Today's target is a DUF2958 domain-containing protein from Verrucomicrobiaceae; the sequence shown may be one domain of it. The binder is a nanobody of 124 residues, and its residues are numbered straight along the chain, not by an antibody scheme.

The target sequence is: MPLIPEHLRRELVLNYRITDVAPHAEVATPDHRPEVRLFTPNANAVWLLTELNPDTNVAFGLGDLGVGSPELGYIDLDELEALAAVEGFEIEVDLEFDTMRRLSEWAERARVAGRIEDW

The starting nanobody is: QVQLQESGGGLVQAGGSLKLSCTASGLISSIYQMGWFRQIARKKREFVASIVIADGRTNYLDSVKGRFIISRDDAKNTLYLQMNSLKPEDTAVYYCAALTFYYESGYQRAKLYWGQGTQVTVSS

This is the structural model for those sequences.
């Protein structure tokens, strides 16, 4: 069962493709808005995702693993999907998440606060 | 890498009690949540109980609430499951699990580690 609904997955893949072609079009790397928020309802982890490589199932975004050090980075969705399949260690998608803020703005605010805050 | 070693399983009569232990070693600072699962022959591994390391929040399978108590000893890096009022239906191999979150080479890793299991047998 897929963790990320197909319509949201398509948004992430579109953003990945835009980023992938930026060097060939001689444009700056895009600063996308996060399209997906994942969280652990029984713990303190949050991921804000902007891109997904459909060939590798590797996403990019801002992760807050609940240890006071939110960081931009790559997230292997195969790992998260395998974990989400195990009862008791749930990861959920926030179906109401929508933001006008760019990933870089989210990252800076999280760095100052030591965690991803609702904005 | 995290290694988990269960102990404390055995044979017990219905209505009795047993306390399981799980000692964690390796990259234990990356452990965020631990839990107990059980597997009855030819069935899927079933969630029993979990505890969030940072704040101590617990969750339990409905059928064990009030009978089983999950706890941990931070100094020993050891997870416990106190099993009371045991029933023959609790007979299973019990597995310790550790959910780890950590950063590695630009990746945000999430991995679930398992122990090798300890047998609990409850006789009627």
């Amino acid at each position: 069962m897929p963790l990320i609904p197909e319509h949201l997955r398509r948004e992430l893949v579109l953003n990945y493709r835009i980023t992938d072609v930026a060097p060939h079009a001689e444009v700056a790397t895009p600063d996308h808005r996060p399209e997906v928020r994942l969280f652990t309802p029984n713990a303190n982890a949050v991921w804000l995702l902007t891109e997904l490589n459909p060939d590798t199932n590797v996403a990019f975004g801002l992760g807050d693993l609940g240890v006071g050090s939110p960081e931009l980075g790559y997230i292997d969705l195969d790992e998260l999907e395998a974990l989400a399949a195990v009862e008791g260690f749930e990861i959920e998608v926030d179906l109401e998440f929508d933001t006008m803020r760019r990933l870089s703005e989210w990252a800076e605010r999280a760095r100052v606060a030591g965690r991803i805050e609702d904005w | 890498q995290v290694q988990l070693q269960e102990s404390g399983g055995g044979l017990v009569q219905a209505g009795g009690s047993l306390k399981l232990s799980c000692t964690a070693s390796g990259l234990i600072s990356s452990i965020y949540q631990m839990g107990w699962f059980r597997q009855i022959a030819r069935k899927k591994r079933e969630f029993v109980a979990s505890i969030v390391i940072a704040d101590g929040r617990t969750n339990y399978l409905d059928s064990v609430k009030g009978r089983f108590i999950i706890s941990r000893d931070d100094a020993k890096n050891t997870l416990y499951l106190q099993m009371n009022s045991l029933k023959p239906e609790d007979t299973a191999v019990y597995y310790c699990a550790a959910l780890t979150f950590y950063y590695e080479s630009g990746y945000q890793r999430a991995k679930l580690y398992w122990g090798q299991g300890t047998q609990v047998t409850v006789s009627s």

Both the structures and the direction of every binding change come from computation, and no experiment has confirmed them.

In the starting model, the nanobody sat across a mixed surface. On the target, that surface took in strand residues such as W47, E71, Y74 and D76, the helix residues E79, L80 and L83, and two loop regions, one around A43 and N44 and the other around E87 to F89. The binder's CDR3 did most of the work. F101 packed against A45, W47, L65 and L83, and L99 and L112 sat near L83 and F89. G106 and Q108 paired backbone to backbone with Y74, and R109 formed salt bridges with D76 and E79. From CDR1, Y32 met the A43 loop while Q33 reached G88 and F89. From CDR2, V52 packed on A43 and R57 hydrogen-bonded to N44. Two framework residues, F37 and F47, covered V86 to F89.

Each trial altered the best design so far, and a change was kept only if the new design was predicted to bind better.

Trial 1 was Y102G + Y103W, in CDR3. Y102 made only slight contact with the target's L65, while Y103 packed on L65 and E71. The pair was predicted to improve binding relative to the starting design, so both mutations were carried forward. W103 now lay against G63, E71 and G73, and G102 still made only slight contact with L65. The larger aromatic surface of tryptophan may have helped, but the trial can't separate it from the glycine.

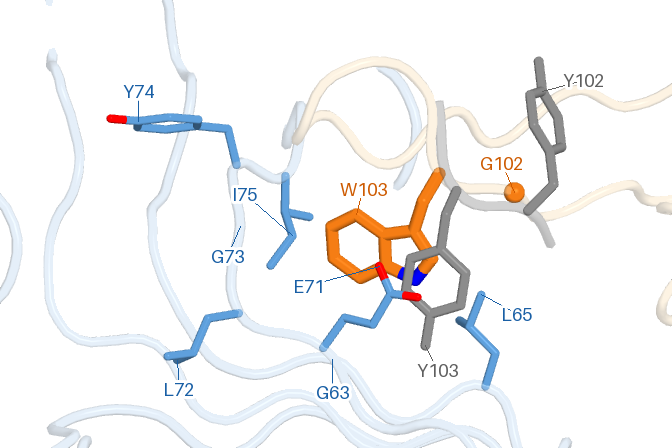
Y103W and Y102G, with the old side chains in gray, the new ones in orange and target residues including L65, E71 and G73 in blue. The close-ups each come from a single predicted structure, whose polar contacts are dashed; the text counts only contacts that most of the models share.

Trial 2 was G106Y. G106 had no side chain to offer, but its backbone paired with the backbone of the target's Y74. The mutation was predicted to leave affinity intact, so the best design so far stayed as it was. Y106 kept the backbone pairing and added side-chain packing on Y74. That extra contact apparently counted for little.

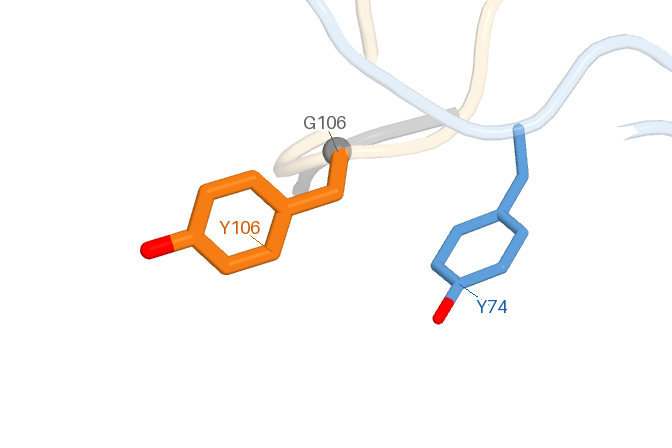
G106Y beside the target's Y74.

Trial 3 was W103T + Q108V. W103 packed on G63, E71 and G73. Q108 hydrogen-bonded to W47, packed on W47 and I75, and paired through its backbone with Y74. Together, these mutations within the binding region were predicted to disfavor binding, and neither was kept. T103 held only a hydrogen bond to E71, and V108 packed on L65 instead of W47 and I75. The likely reason is lost packing, since both new side chains were smaller.

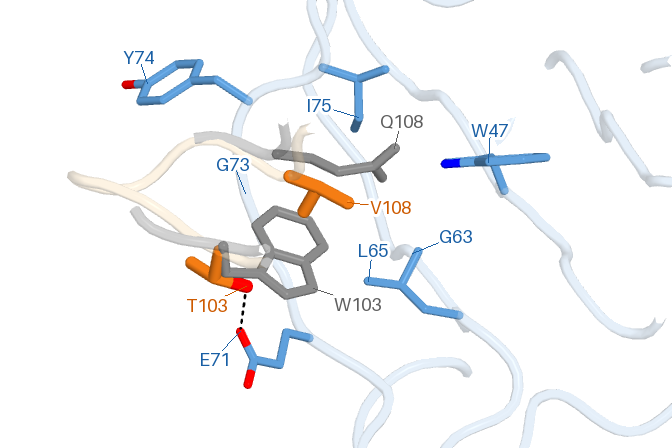
Q108V and W103T, with target residues including W47, L65, E71 and I75.

Trial 4 was G35R + D55P. G35, in CDR1, lay close to F89 with little real contact, and D55, in CDR2, hydrogen-bonded to N44. Set against the best design so far, the double mutant was predicted to be far worse, and it was dropped. R35 did gain a hydrogen bond to the backbone of E87, but P55 lost the one to N44, and Y32 gave up its bonds to the backbones of N44 and A45. Proline can't replace aspartate's polar side chain, which may be part of the story, though the bulky arginine is just as much a suspect.

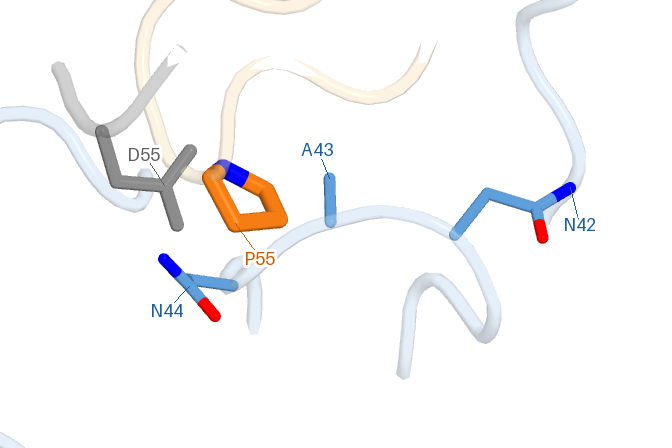
D55P near the target's N42, A43 and N44.

Trial 5 was Y107G + A110Y. Y107 packed on Y74, and A110 used its backbone to hydrogen-bond to E79. As a pair, these mutations were predicted to hurt binding badly, and the best design so far was unchanged. Y110 kept the backbone bond and gained contacts with W47, E79 and L80, but G107 barely met Y74, F101 lost L83 and W103 lost G63. A large side chain at 110 may have disturbed its neighbors, although the loss at 107 came with it.

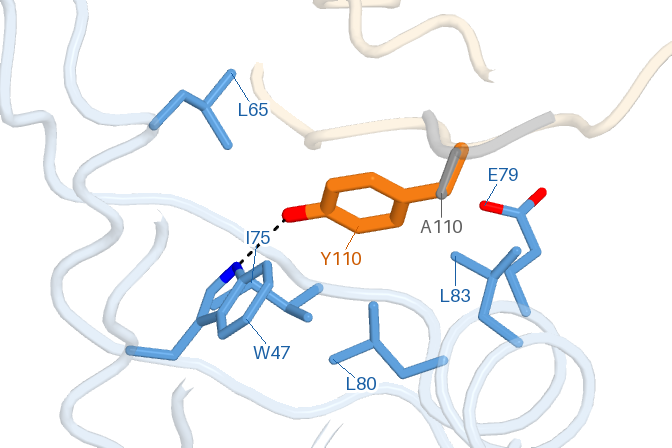
A110Y, with target residues including W47, E79, L80 and L83.

Trial 6 returned to position 35 with a single mutation, G35E. The glycine again had only a light touch on F89. The prediction was weaker binding than the best design so far, so glycine stayed. E35 itself gained little, lying near E87, G88 and F89, while Q33, F37 and A97 all lost their packing on F89. The simplest inference is that this spot has little room for a side chain.

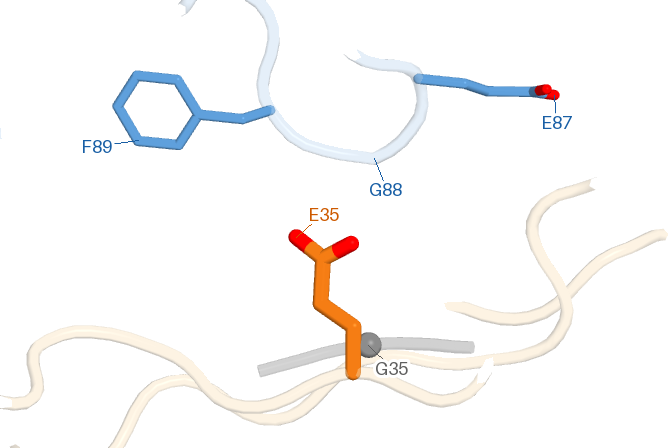
G35E near the target's E87, G88 and F89.

Trial 7 was F101Y + G106S. F101 packed on W47, L65 and L83, and G106 kept its backbone pairing with Y74. This pair was predicted to leave affinity about where it was, and neither mutation was adopted. Y101 made the same three contacts, and S106 kept the pairing while also touching Y74. Tyrosine keeps the aromatic ring, which probably explains why so little changed.

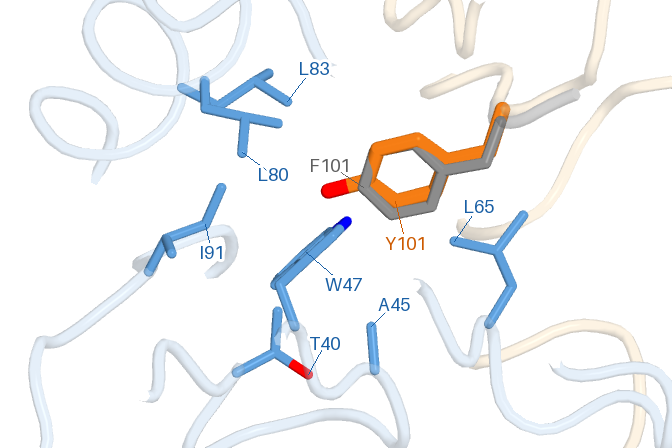
F101Y, with target residues including W47, L65 and L83.

Trial 8 was Y32F, alone. Y32 packed on A43, and its side chain hydrogen-bonded to the backbones of N44 and A45. This mutation in the binding region was predicted to favor binding, and F32 joined the best design so far. The hydrogen bonds were gone, and in their place the ring packed on A43, N44 and A45. One plausible reason is that phenylalanine has no polar hydroxyl to bury, so the contact became purely nonpolar.

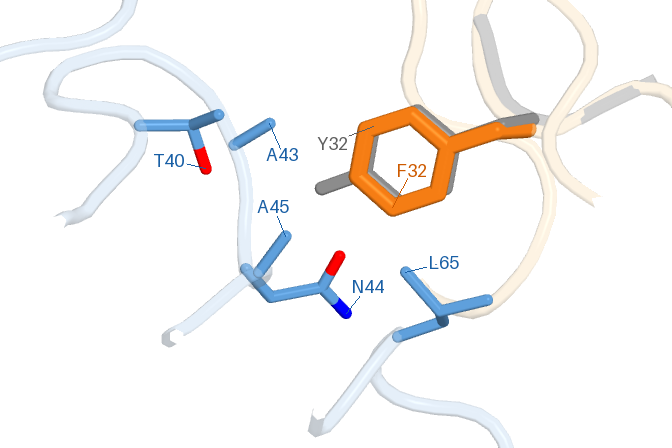
Y32F near the target's A43, N44 and A45.

Trial 9 was G35P + A110V. G35 was still the near-bare neighbor of F89, and A110 still held E79 through its backbone. Compared with the best design so far, the result was predicted to be far worse, and both mutations were discarded. P35 packed on F89 and V110 on L65, but the bond to E79 disappeared, and F32 lost all of its contacts with A43, N44 and A45. Proline's rigidity in CDR1 may have shifted the loop, but valine at 110 can't be cleared.

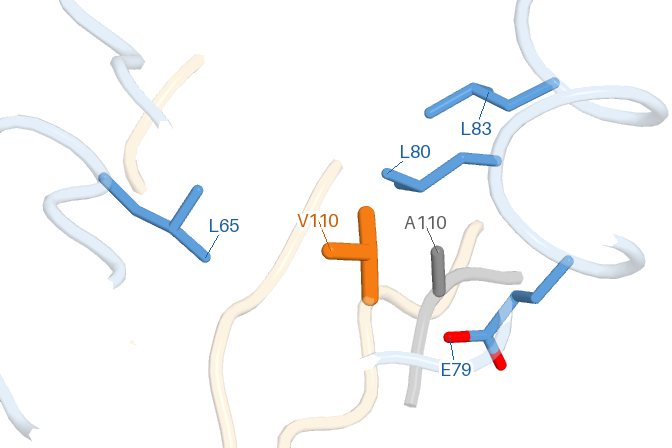
A110V, with target residues L65, E79, L80 and L83.

Trial 10 was R57F + G106R. R57, in CDR2, now packed on A43 and hydrogen-bonded to its backbone, while G106 paired with Y74 as before. The two mutations together seemed not to matter for predicted binding, and the best design so far stood. F57 made only faint contact with N42, while R106 kept the backbone pairing and packed on Y74. The arginine at 57 may therefore have contributed little, unless one change hid the effect of the other.

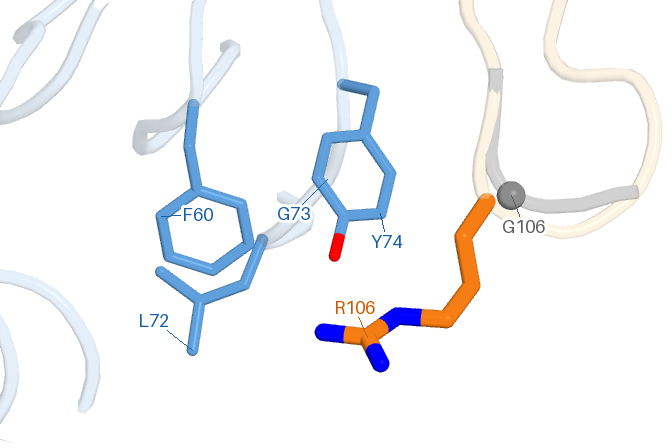
G106R, with target residues including G73 and Y74.

Trial 11 took position 57 by itself, with R57I. The arginine's contacts were the same, all to A43. Predicted binding was unchanged relative to the best design so far, and R57 remained. I57 came near only N42, so a real hydrogen bond was lost at no visible cost. That fits the idea that R57's bond is worth little here.

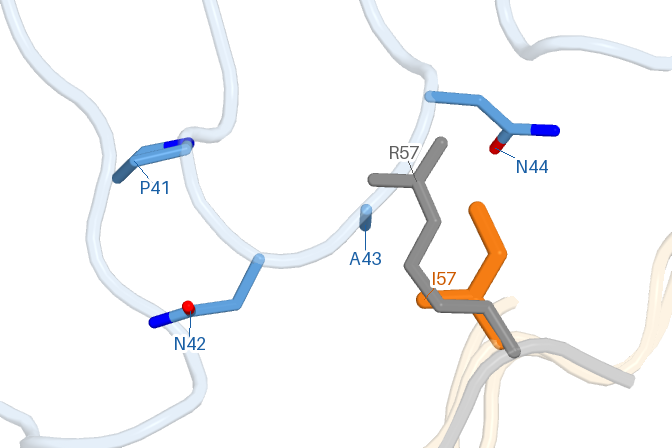
R57I, with target residues P41, N42, A43 and N44.

Trial 12 was F101A + Y107F. F101 packed on W47, L65 and L83, and Y107 on V58 and Y74. The double mutant was predicted to diminish affinity severely, and it went no further. F107 kept both of its contacts, whereas A101 held on to L65 alone, and F32 lost its packing on A43, N44 and A45. Alanine is probably too small to fill the space that the aromatic ring had occupied.

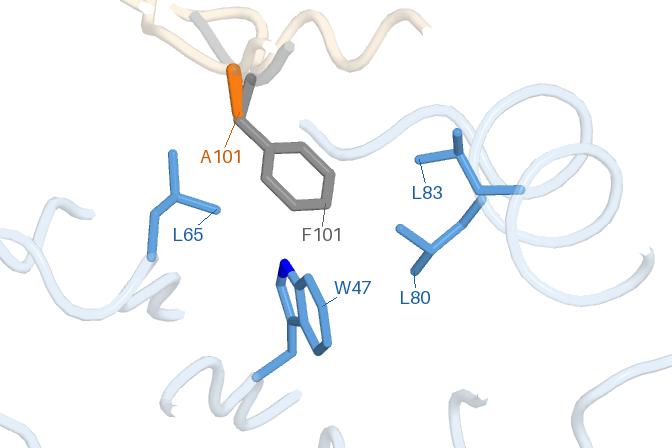
F101A, with target residues W47, L65, L80 and L83.

Trial 13 was V52I + G106P. V52, in CDR2, packed on A43, and G106 had its usual backbone pairing with Y74. These mutations were predicted to disfavor binding strongly, so both were left behind. I52 actually gained N42, and P106 packed on Y74 with the pairing still present. A few contacts went elsewhere, including F32 with N44 and A97 with F89, but they don't clearly account for so large a drop. Proline's stiffness is one possible cause, and the pair can't be untangled.

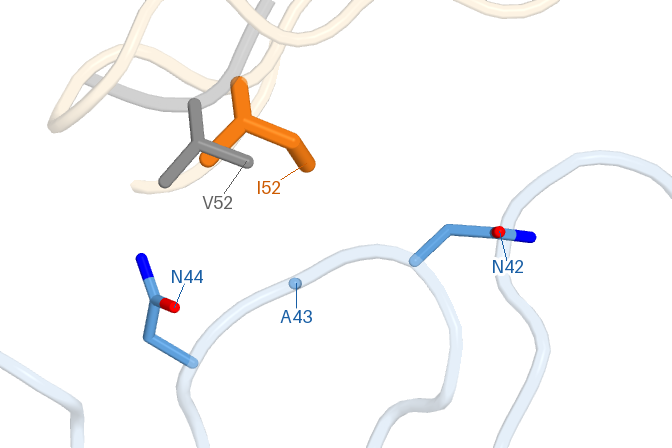
V52I near the target's N42, A43 and N44.

Trial 14 was F32Y + W103R. F32 packed on A43, N44 and A45, and W103 on E71 and G73. The prediction, measured against the best design so far, was far worse, and F32 and W103 stayed. Y32 regained its hydrogen bonds to the backbones of N44 and A45. R103 formed a salt bridge with E71 and bonded to the backbones of G63 and S69. On paper that looks rich, yet it didn't make up for the loss, perhaps because tryptophan's broad nonpolar surface was gone.

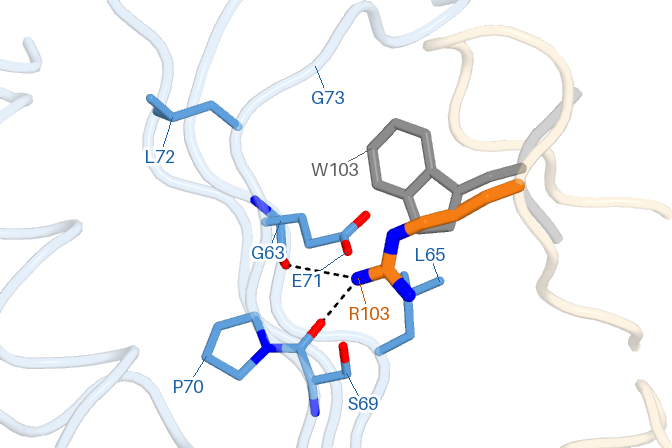
W103R, with target residues including G63, L65, S69, E71 and G73.

Trial 15 was Y107R. Y107 packed on V58 and Y74. The mutation seemed not to matter for predicted binding, and tyrosine was retained. R107 still packed on Y74 but no longer on V58, and neighboring R109 picked up packing on E79. Arginine's long side chain could evidently still cover Y74, which may have been enough.

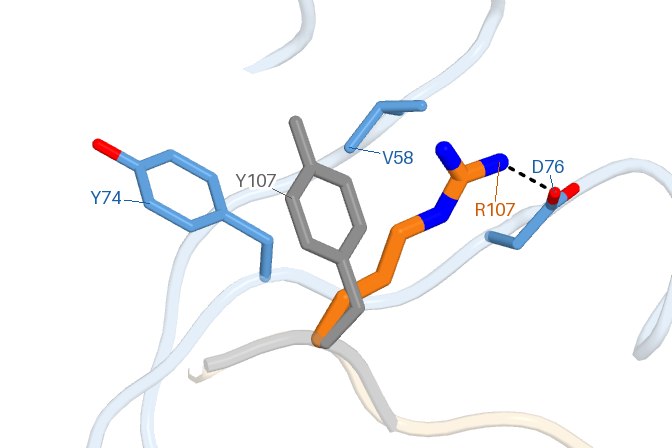
Y107R, with target residues V58, Y74 and D76.

Trial 16 was R57L, at the CDR2 position whose arginine bonded to the backbone of A43. Predicted binding was again unchanged relative to the best design so far, which kept R57. L57 only grazed N42 and A43, and F32 lost its contact with N44. As with isoleucine, giving up the arginine's polar contact appeared to cost little.

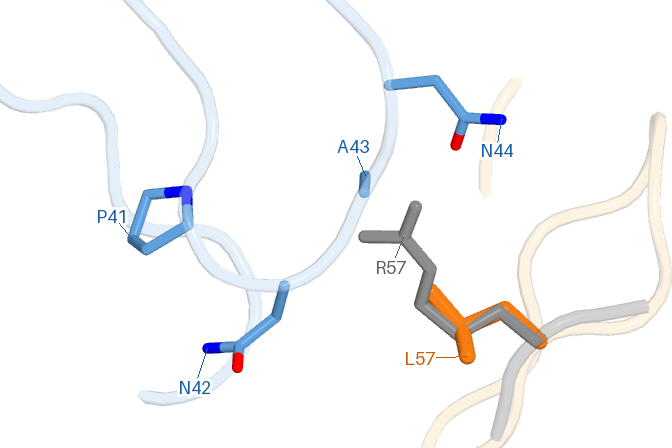
R57L, with target residues P41, N42, A43 and N44.

Trial 17 was A54S + Q108L. A54, in CDR2, lay beside N44 and G66 with little contact. Q108 hydrogen-bonded to W47, packed on W47 and I75, and paired through its backbone with Y74. Together the mutations were predicted to enhance affinity, and both were carried forward. S54 hydrogen-bonded to N44 and to the backbone of G66, while L108 packed on W47, L65 and I75 and kept the backbone pairing. A nonpolar side chain suits those three neighbors, but the serine may deserve some or all of the credit.

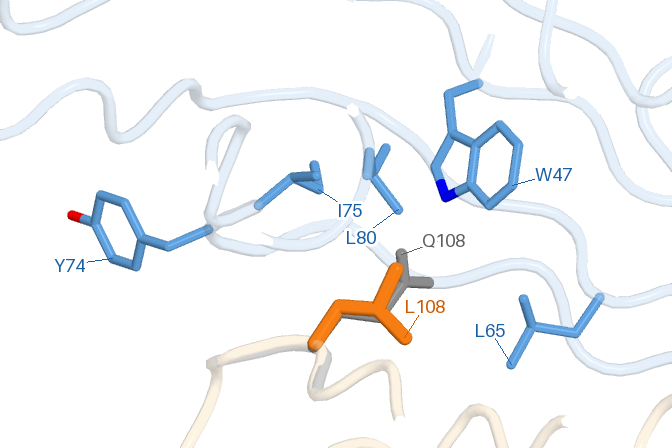
Q108L, with target residues W47, L65, Y74, I75 and L80.

Trial 18 was G106M + R109Q. G106 paired with Y74, and R109 made a salt bridge with E79. This pair was predicted to disfavor binding, and it was not adopted. M106 kept the pairing and packed on G73 and Y74, but Q109 had no lasting contact with the target. Glutamine carries no charge, so the lost salt bridge is the likeliest reason.

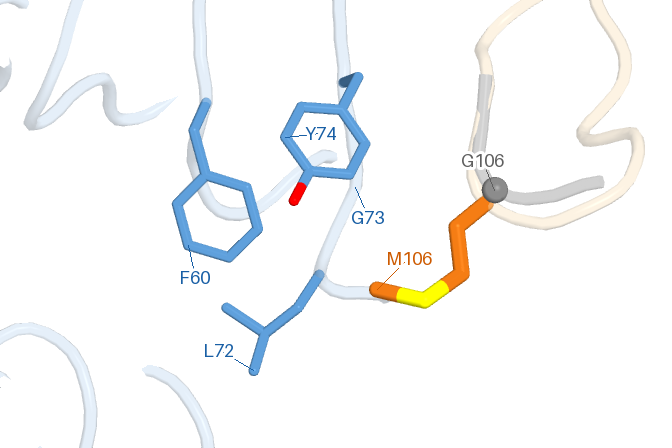
G106M, with target residues F60, L72, G73 and Y74.

So the overall best was the design from trial 17. It carried Y32F, A54S, Y102G, Y103W and Q108L, and it was predicted to bind far better than the starting nanobody.

The final sequence is: QVQLQESGGGLVQAGGSLKLSCTASGLISSIFQMGWFRQIARKKREFVASIVISDGRTNYLDSVKGRFIISRDDAKNTLYLQMNSLKPEDTAVYYCAALTFGWESGYLRAKLYWGQGTQVTVSS

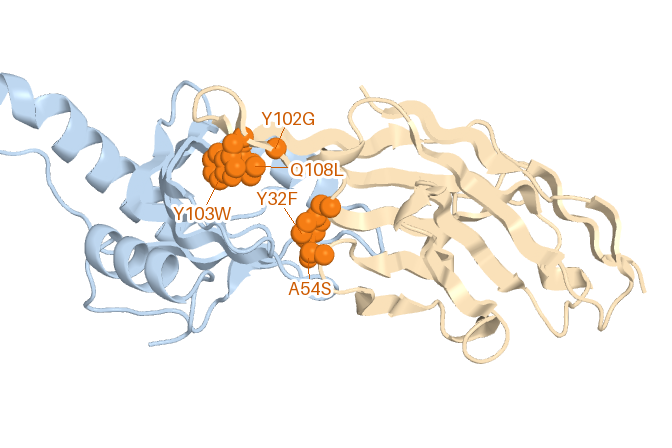
The whole final complex, with the target in pale blue, the binder in pale orange and the side chains that differ from the start as orange spheres.

What, then, does this target want from a binder? The predictions favor a nonpolar core in CDR3. Position 101 needs an aromatic ring against W47, L65 and L83: tyrosine was tolerated in a pair, while alanine came with a steep loss, also in a pair. Position 103 seems to want tryptophan over E71 and G73, since threonine and arginine both appeared in weaker designs, though never alone. At 108, leucine looks well matched to W47, L65 and I75, and the shorter valine less so, again with other mutations present.

Around that core, phenylalanine at 32 suits the A43 to A45 stretch, and that is the clearest gain because it was tested alone. Serine at 54 is promising for its bonds to N44 and G66, but it was never separated from L108. A positive charge at 109 is worth keeping opposite E79.

Some positions are forgiving. At 57, isoleucine and leucine did as well as arginine. At 106, tyrosine was neutral alone, and serine and arginine were neutral in pairs, as long as the backbone pairing with Y74 remained; proline is best avoided there, though its loss was shared with V52I. At 107, arginine could replace tyrosine, while glycine appeared only in a much weaker pair.

Finally, the predictions favor leaving position 35 as glycine. Glutamate alone weakened binding, and arginine and proline each came with large losses in pairs. They also favor keeping alanine at 110, where tyrosine and valine both appeared in much weaker designs, and keeping D55 with its bond to N44, although neither position was tested by itself.